A minibinder for a DUF1508 domain-containing protein

A tyrosine on a loop, offering a ring to pack against as well as hydrogen bonds, is the landmark of this site on a DUF1508 domain-containing protein from Bacteroidota. Every structure and binding change described here is a computed prediction, not a measurement.

Target sequence: MNYPKFQLLRSSNSQYYFVLRSKGNGEVILKASETYTTKQNCNSAIDSVRINAPYDSRYTKKDSLSNYTFNLKAANGQILSNSESYTSSSARDNGIEAVKRDAPGAPVEDLT

Starting binder, 64 residues: MTKEERNQFLENGFAAASQYMTKSDKKEFIRLNAALVGGDYSDSEKARMFAKQTVIIAKALARA

The predicted pose of the binder on its target:
């Protein structure tokens, strides 16, 4: 399966969540901030990520020593997904650019 | 309509209509959404792109 892609996954509590895998190296660059009771709701959350990813204003950055992260949110402020932890702000900002590049067009691979 | 108002309108329309969109129309809507934010388009081109997105929303809601 080619990258980028979303992967729809089953959690340990029998709910659903997603990750986004980057085009370059297939690393996880976003993980759903919550689990969903149905695949339909998880797919709707994926679509919300696709729509919101292009907007700089939908990212919240958090800086601390050797722990740089970001969240992606909807217009109403609901947090949709979280980044991995980066060791520098430059690496974190590159992660944001990867989400902008990859999220809108990424297909969903259903692994449930 | 300001840029912010347009973006809010489109996001609200997508949330209401996306379950009724064809796969092709959903893909096109998402493509136009990203292009409007990141692309270097004239005001008239952006208006045309916005109009296309509005038509996709209206078509989807008519299927409801």
């Amino acid at each position: 399966m080619n990258y980028p892609k979303f992967q729809l996954l089953r959690s340990s509590n029998s709910q659903y969540y997603f990750v986004l895998r980057s085009k370059g190296n297939g690393e996880v660059i976003l993980k759903a901030s919550e689990t969903y009771t149905t695949k339909q709701n998880c797919n709707s959350a994926i679509d919300s990520v696709r729509i919101n990813a292009p907007y700089d204003s939908r990212y919240t950055k958090k800086d601390s020593l050797s722990n740089y992260t970001f969240n992606l949110k909807a217009a109403n402020g609901q947090i949709l997904s979280n980044s991995e932890s980066y060791t520098s702000s430059s690496a974190r900002d590159n992660g944001i650019e990867a989400v902008k590049r990859d999220a809108p067009g990424a297909p969903v691979e259903d692994l449930t | 309509m300001t840029k912010e108002e347009r973006n809010q309108f489109l996001e609200n329309g997508f949330a209401a209509a996306s379950q009724y969109m064809t796969k092709s129309d959903k893909k096109e809507f998402i493509r136009l959404n990203a292009a409007l934010v990141g692309g270097d388009y004239s005001d008239s081109e952006k208006a045309r792109m916005f109009a296309k997105q509005t038509v996709i929303i209206a078509k989807a809601l008519a299927r409801a």

That tyrosine is the target's Y55. From binder helix 1, N7 meets it, E11 reaches target N52, R58 and A75, and F14 lies against target D47 and I51. From binder helix 2, K26 pairs with target D47, N33 spans target I51 and Y55, and V37 covers target P54 and Y55. Each variant is compared with the baseline, the best design so far.

Variant 1. The edit is K26Y, and predicted affinity worsens sharply. The binder's lysine forms a salt bridge with target D47, and with tyrosine there the binder cannot be placed reliably. The starting interface seems to depend on that charge pair.

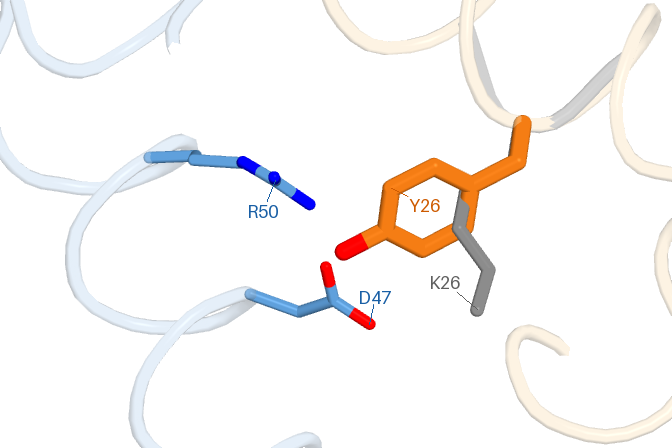
K26Y laid onto the earlier pose near target D47 and R50, with the old side chain gray, the new one orange and target residues blue. These views use one predicted model apiece and draw its polar contacts as dashes; some don't hold up in repeat predictions, and the text doesn't count them.

Variant 2. Once Q53L is in the sequence, affinity is expected to stay about the same. Neither side chain at this helix 3 position keeps contact with the target. A salt bridge appears between binder E4 and target R58, but the edit is not kept.

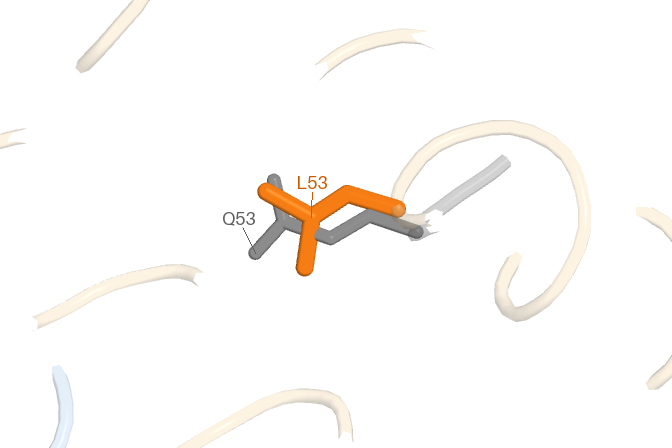
Q53L, with no target residue near enough to draw.

Variant 3. With N33D, the binder is predicted to be far looser than the baseline. N33 packs against target I51 and hydrogen-bonds to its backbone and to Y55, whereas the variant finds no dependable placement. Aspartate has a similar shape but is charged and lacks the amide's hydrogen-bond donor, which probably matters next to a backbone carbonyl.

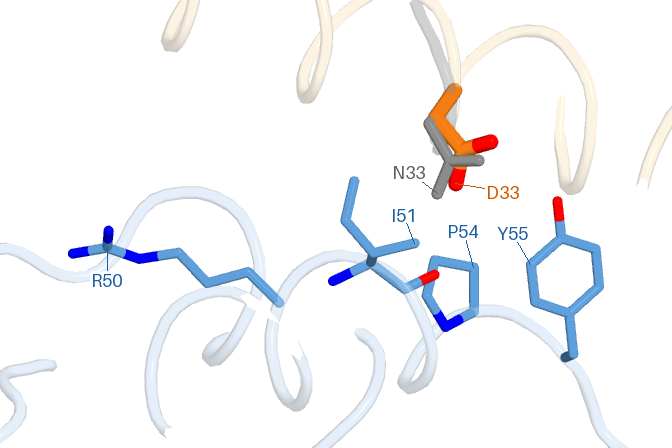
N33D laid onto the earlier pose beside target R50, I51, P54 and Y55.

Variant 4. The binder with F14L/K26L is a weaker predicted hit than the baseline. It gives up both the ring lying on target D47 and I51 and the salt bridge to D47, and its placement becomes uncertain. Either loss could be responsible.

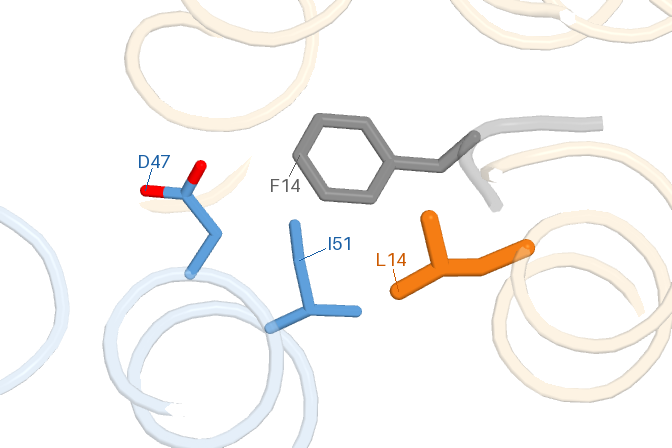
F14L beside target D47 and I51.

Variant 5. Modeled here is N7Y/K26V, which appears to impair binding. Binder N7 rests on and hydrogen-bonds to target Y55, and short, nonpolar valine cannot reproduce lysine's pairing with target D47. No trustworthy complex emerges, and the two effects cannot be separated.

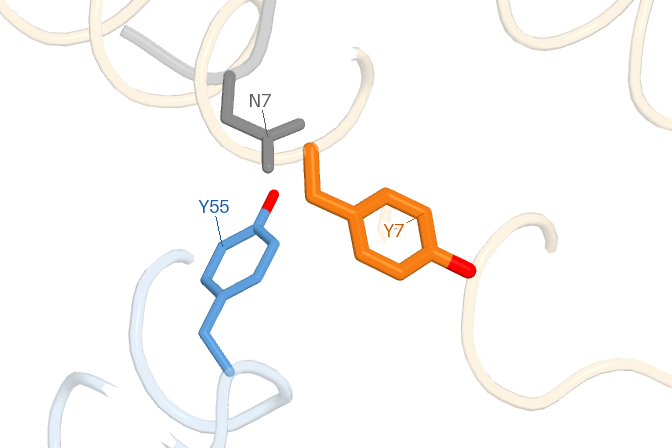
N7Y beside target Y55.

Variant 6. The edit is E11Y, and computed affinity falls steeply. The binder's glutamate pairs with target R58, hydrogen-bonds to N52 and the A75 backbone, and packs against A75. With tyrosine, no clear binding mode remains. A bulky, neutral ring is probably a poor match for polar groups gathered around a carboxylate.

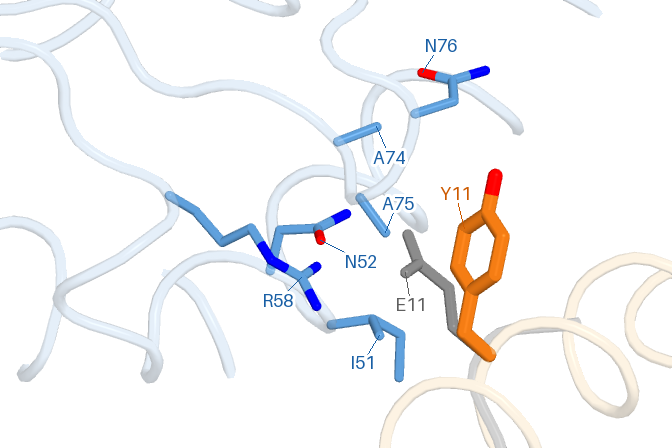
E11Y laid onto the earlier pose among target I51, N52, R58, A74, A75 and N76.

Variant 7. Once K26E is in place, affinity is predicted to be much lower. The edit puts a negative charge where lysine meets target D47, and the binder no longer docks convincingly. Repulsion plausibly replaces the attraction.

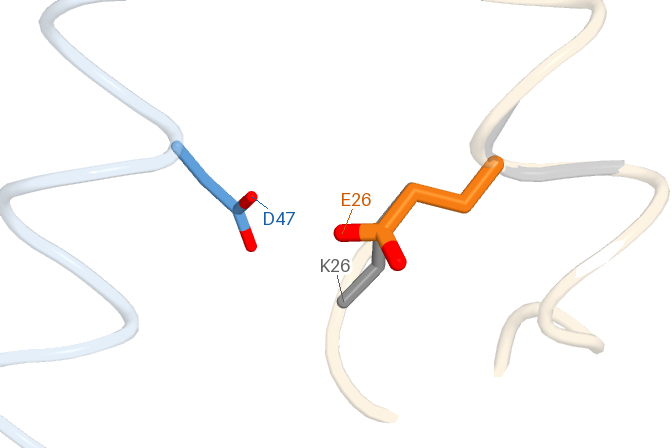
K26E laid onto the earlier pose beside target D47.

Variant 8. With Q8A/R63K, predicted binding is on par with the baseline. Binder Q8 only grazes target A75, and alanine makes no lasting contact. Position 63, on helix 3, does not engage the target with either side chain. Neither edit is kept.

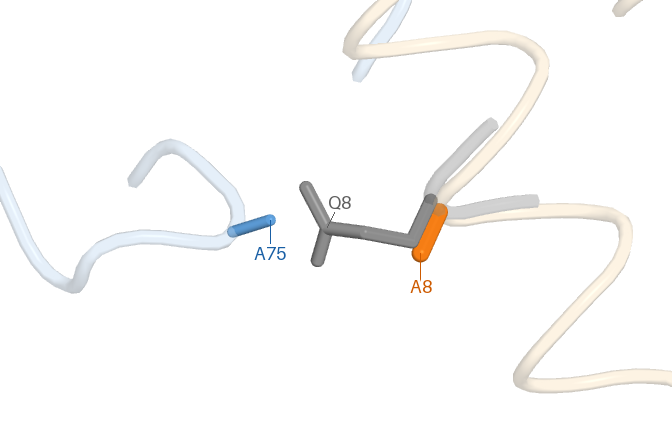
Q8A beside target A75.

Variant 9. The binder with A15L is a stronger predicted hit than the baseline. Alanine at this helix 1 position makes no stable contact, while leucine reaches target S48. Binder E11 also gains packing against target I51, and binder K26 against target D47. The larger side chain seems to fill unused space, and A15L joins the baseline.

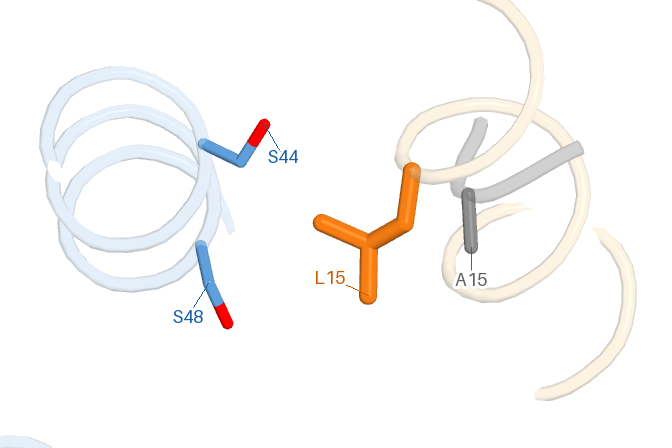
A15L beside target S44 and S48.

Variant 10. Modeled in this case is N33H, which appears to weaken binding. Histidine still touches target I51 but loses the hydrogen bonds to its backbone and to Y55. Binder N7 also leaves target Y55, and binder E11 loses target I51 and N52, although binder S18 gains contact with target D47. The ring probably cannot put its polar atoms where the amide does.

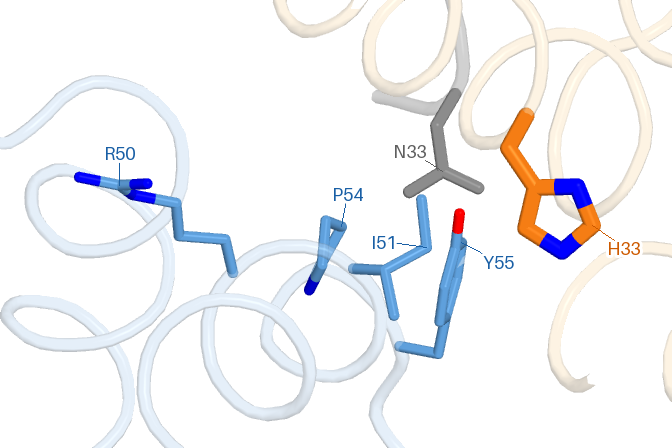
N33H beside target R50, I51, P54 and Y55.

Variant 11. The edits are N7D/K26Y, and predicted affinity worsens greatly. In the baseline, binder N7 lies on target Y55, while K26 both packs against and pairs with target D47. The variant has no reliable placement. Losing the salt bridge may be enough to explain this, so the part played by N7D is unknown.

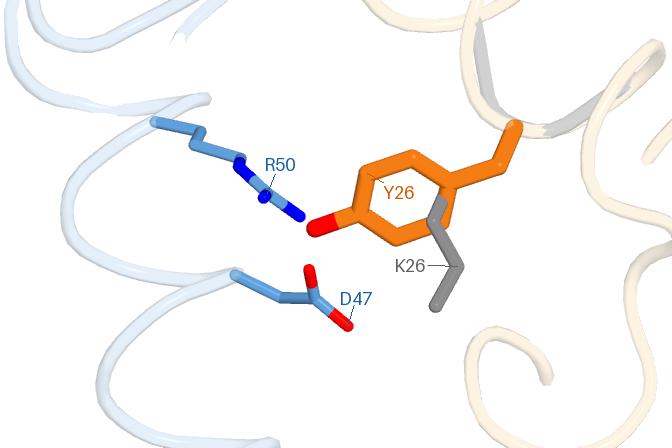
K26Y, with the variant laid onto the earlier pose, near target D47 and R50.

Variant 12. Once K26Y alone is added to the baseline, affinity is expected to be much lower. Without lysine's contacts to target D47, the binder again fails to settle. A15L is thus not enough to make this edit tolerable.

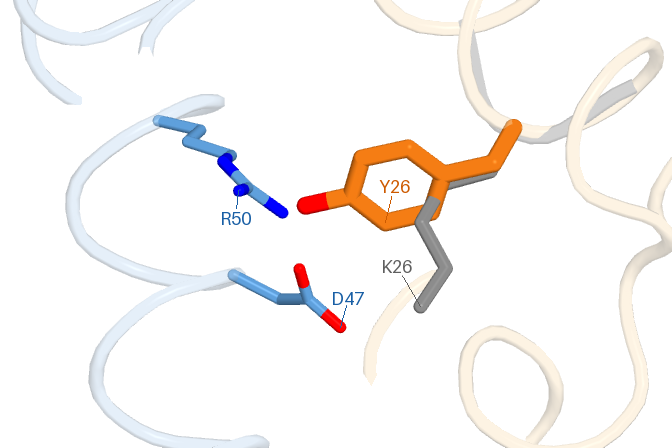
K26Y laid onto the earlier pose beside target D47 and R50.

Variant 13. With V37P, the binder is predicted to be tighter than the baseline. Proline covers target P54 and Y55, as valine does. The gains lie nearby: the backbone of binder N33 hydrogen-bonds to target Y55, and binder A34 packs against target P104. Proline often disrupts helices, but here its constrained backbone may seat helix 2 more closely. V37P is carried forward with A15L.

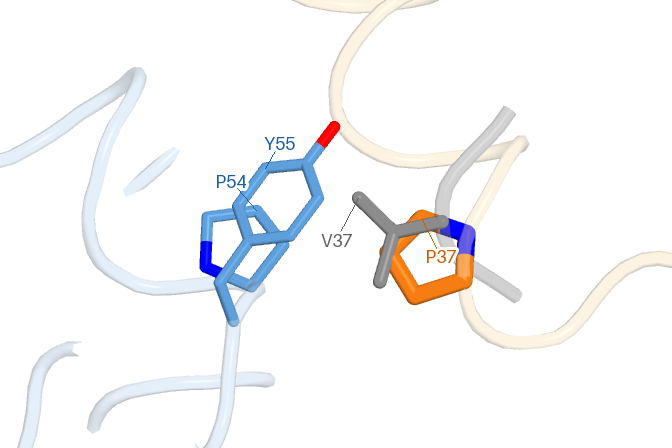
V37P beside target P54 and Y55.

Variant 14. The binder with N33H/Q53L is a far weaker predicted hit than the baseline. N33's network with target I51 and Y55 gives way to an uncertain complex. Histidine is the likelier cause, since on earlier baselines N33H alone is harmful and Q53L alone is neutral.

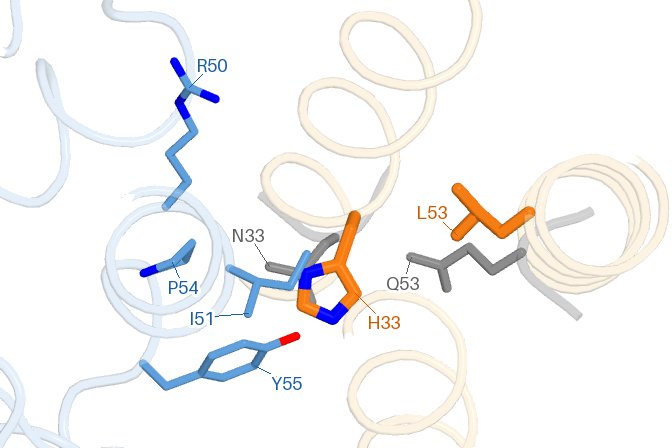
N33H/Q53L, with target R50, I51, P54 and Y55.

Variant 15. Modeled here is N7M/K26Y, which appears to enhance binding greatly. Methionine takes over asparagine's packing on target Y55, offering the ring a more hydrophobic partner. Tyrosine gives up the salt bridge but lies against target D47 and hydrogen-bonds to both D47 and R50. Binder E11 gains a hydrogen bond to target S48 and binder L15 reaches target D47, while binder Q19 loses its bond to target Q40. Why does tyrosine fit now? M7, P37 or both may steady the binder enough for it to find its partners, but no variant separates these possibilities. Both edits enter the baseline.

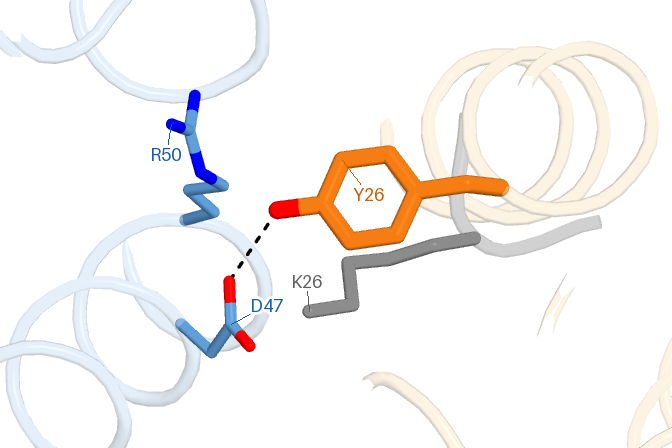
K26Y beside target D47 and R50.

Variant 16. The edit is N33M, and computed affinity drops sharply. Methionine packs against target I51 and Y55, and its backbone keeps the hydrogen bond to Y55. The two hydrogen bonds from the asparagine side chain are gone, which suggests that packing cannot replace them.

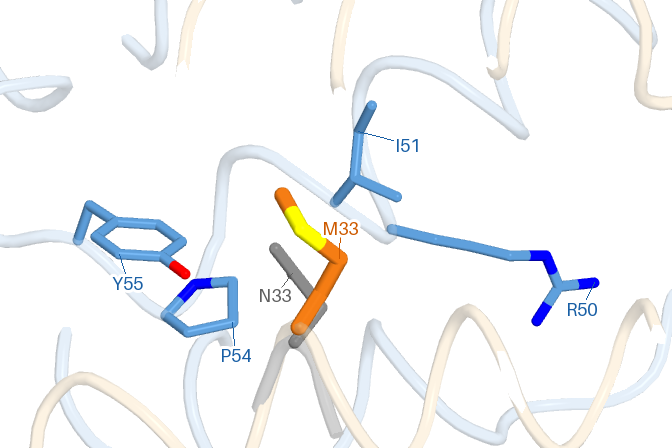
N33M beside target R50, I51, P54 and Y55.

Variant 17. Once S18R/N33M is in the sequence, affinity is predicted to be much lower. On binder helix 1, arginine replaces serine's hydrogen bond to target D47 with packing and a salt bridge. M33 again lacks the side-chain bonds to target I51 and Y55. S18R does not rescue that loss, and its effect alone is untested.

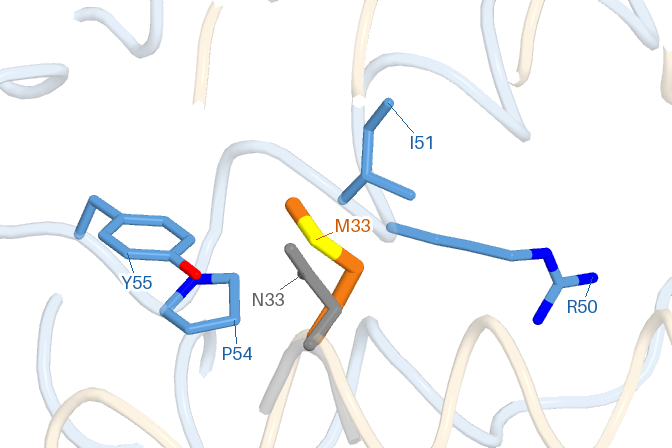
N33M with target R50, I51, P54 and Y55.

The best design overall carries N7M/A15L/K26Y/V37P. It is predicted to bind far better than the start, and its interface is modeled with confidence.

Final sequence: MTKEERMQFLENGFLAASQYMTKSDYKEFIRLNAALPGGDYSDSEKARMFAKQTVIIAKALARA

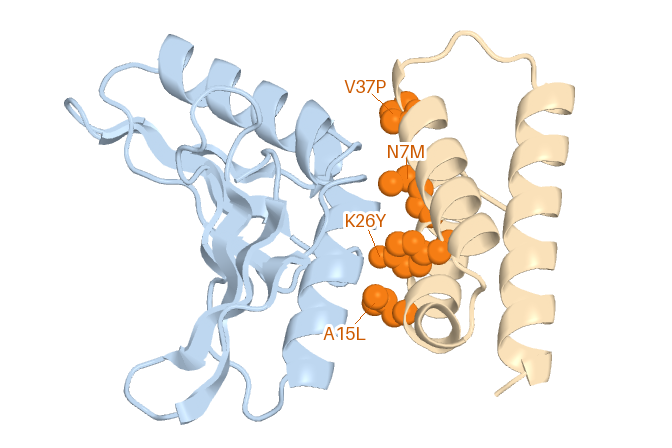
The whole final complex, with the target pale blue, the binder pale orange and side chains that differ from the start as orange spheres.

What does this target want? The predictions favor a polar core made of binder N33, bonded to the target's I51 backbone and Y55, and binder E11, bonded to target S48, N52 and the A75 backbone. Around it they favor nonpolar packing: leucine at 15 on target D47 and S48, and proline at 37 on target P54 and Y55. Binder F14 on target I51, and binder I30 and A34 on target P104, complete the surface, though none is tested alone.

At binder position 26, the predictions favor a side chain that can bond to target D47. Lysine serves in the starting setting, while tyrosine succeeds only in the design that also has P37 and a methionine at 7 against target Y55. They argue against glutamate at 26, tyrosine at 11, and aspartate, histidine or methionine at 33, and show no gain from the edits tried on helix 3.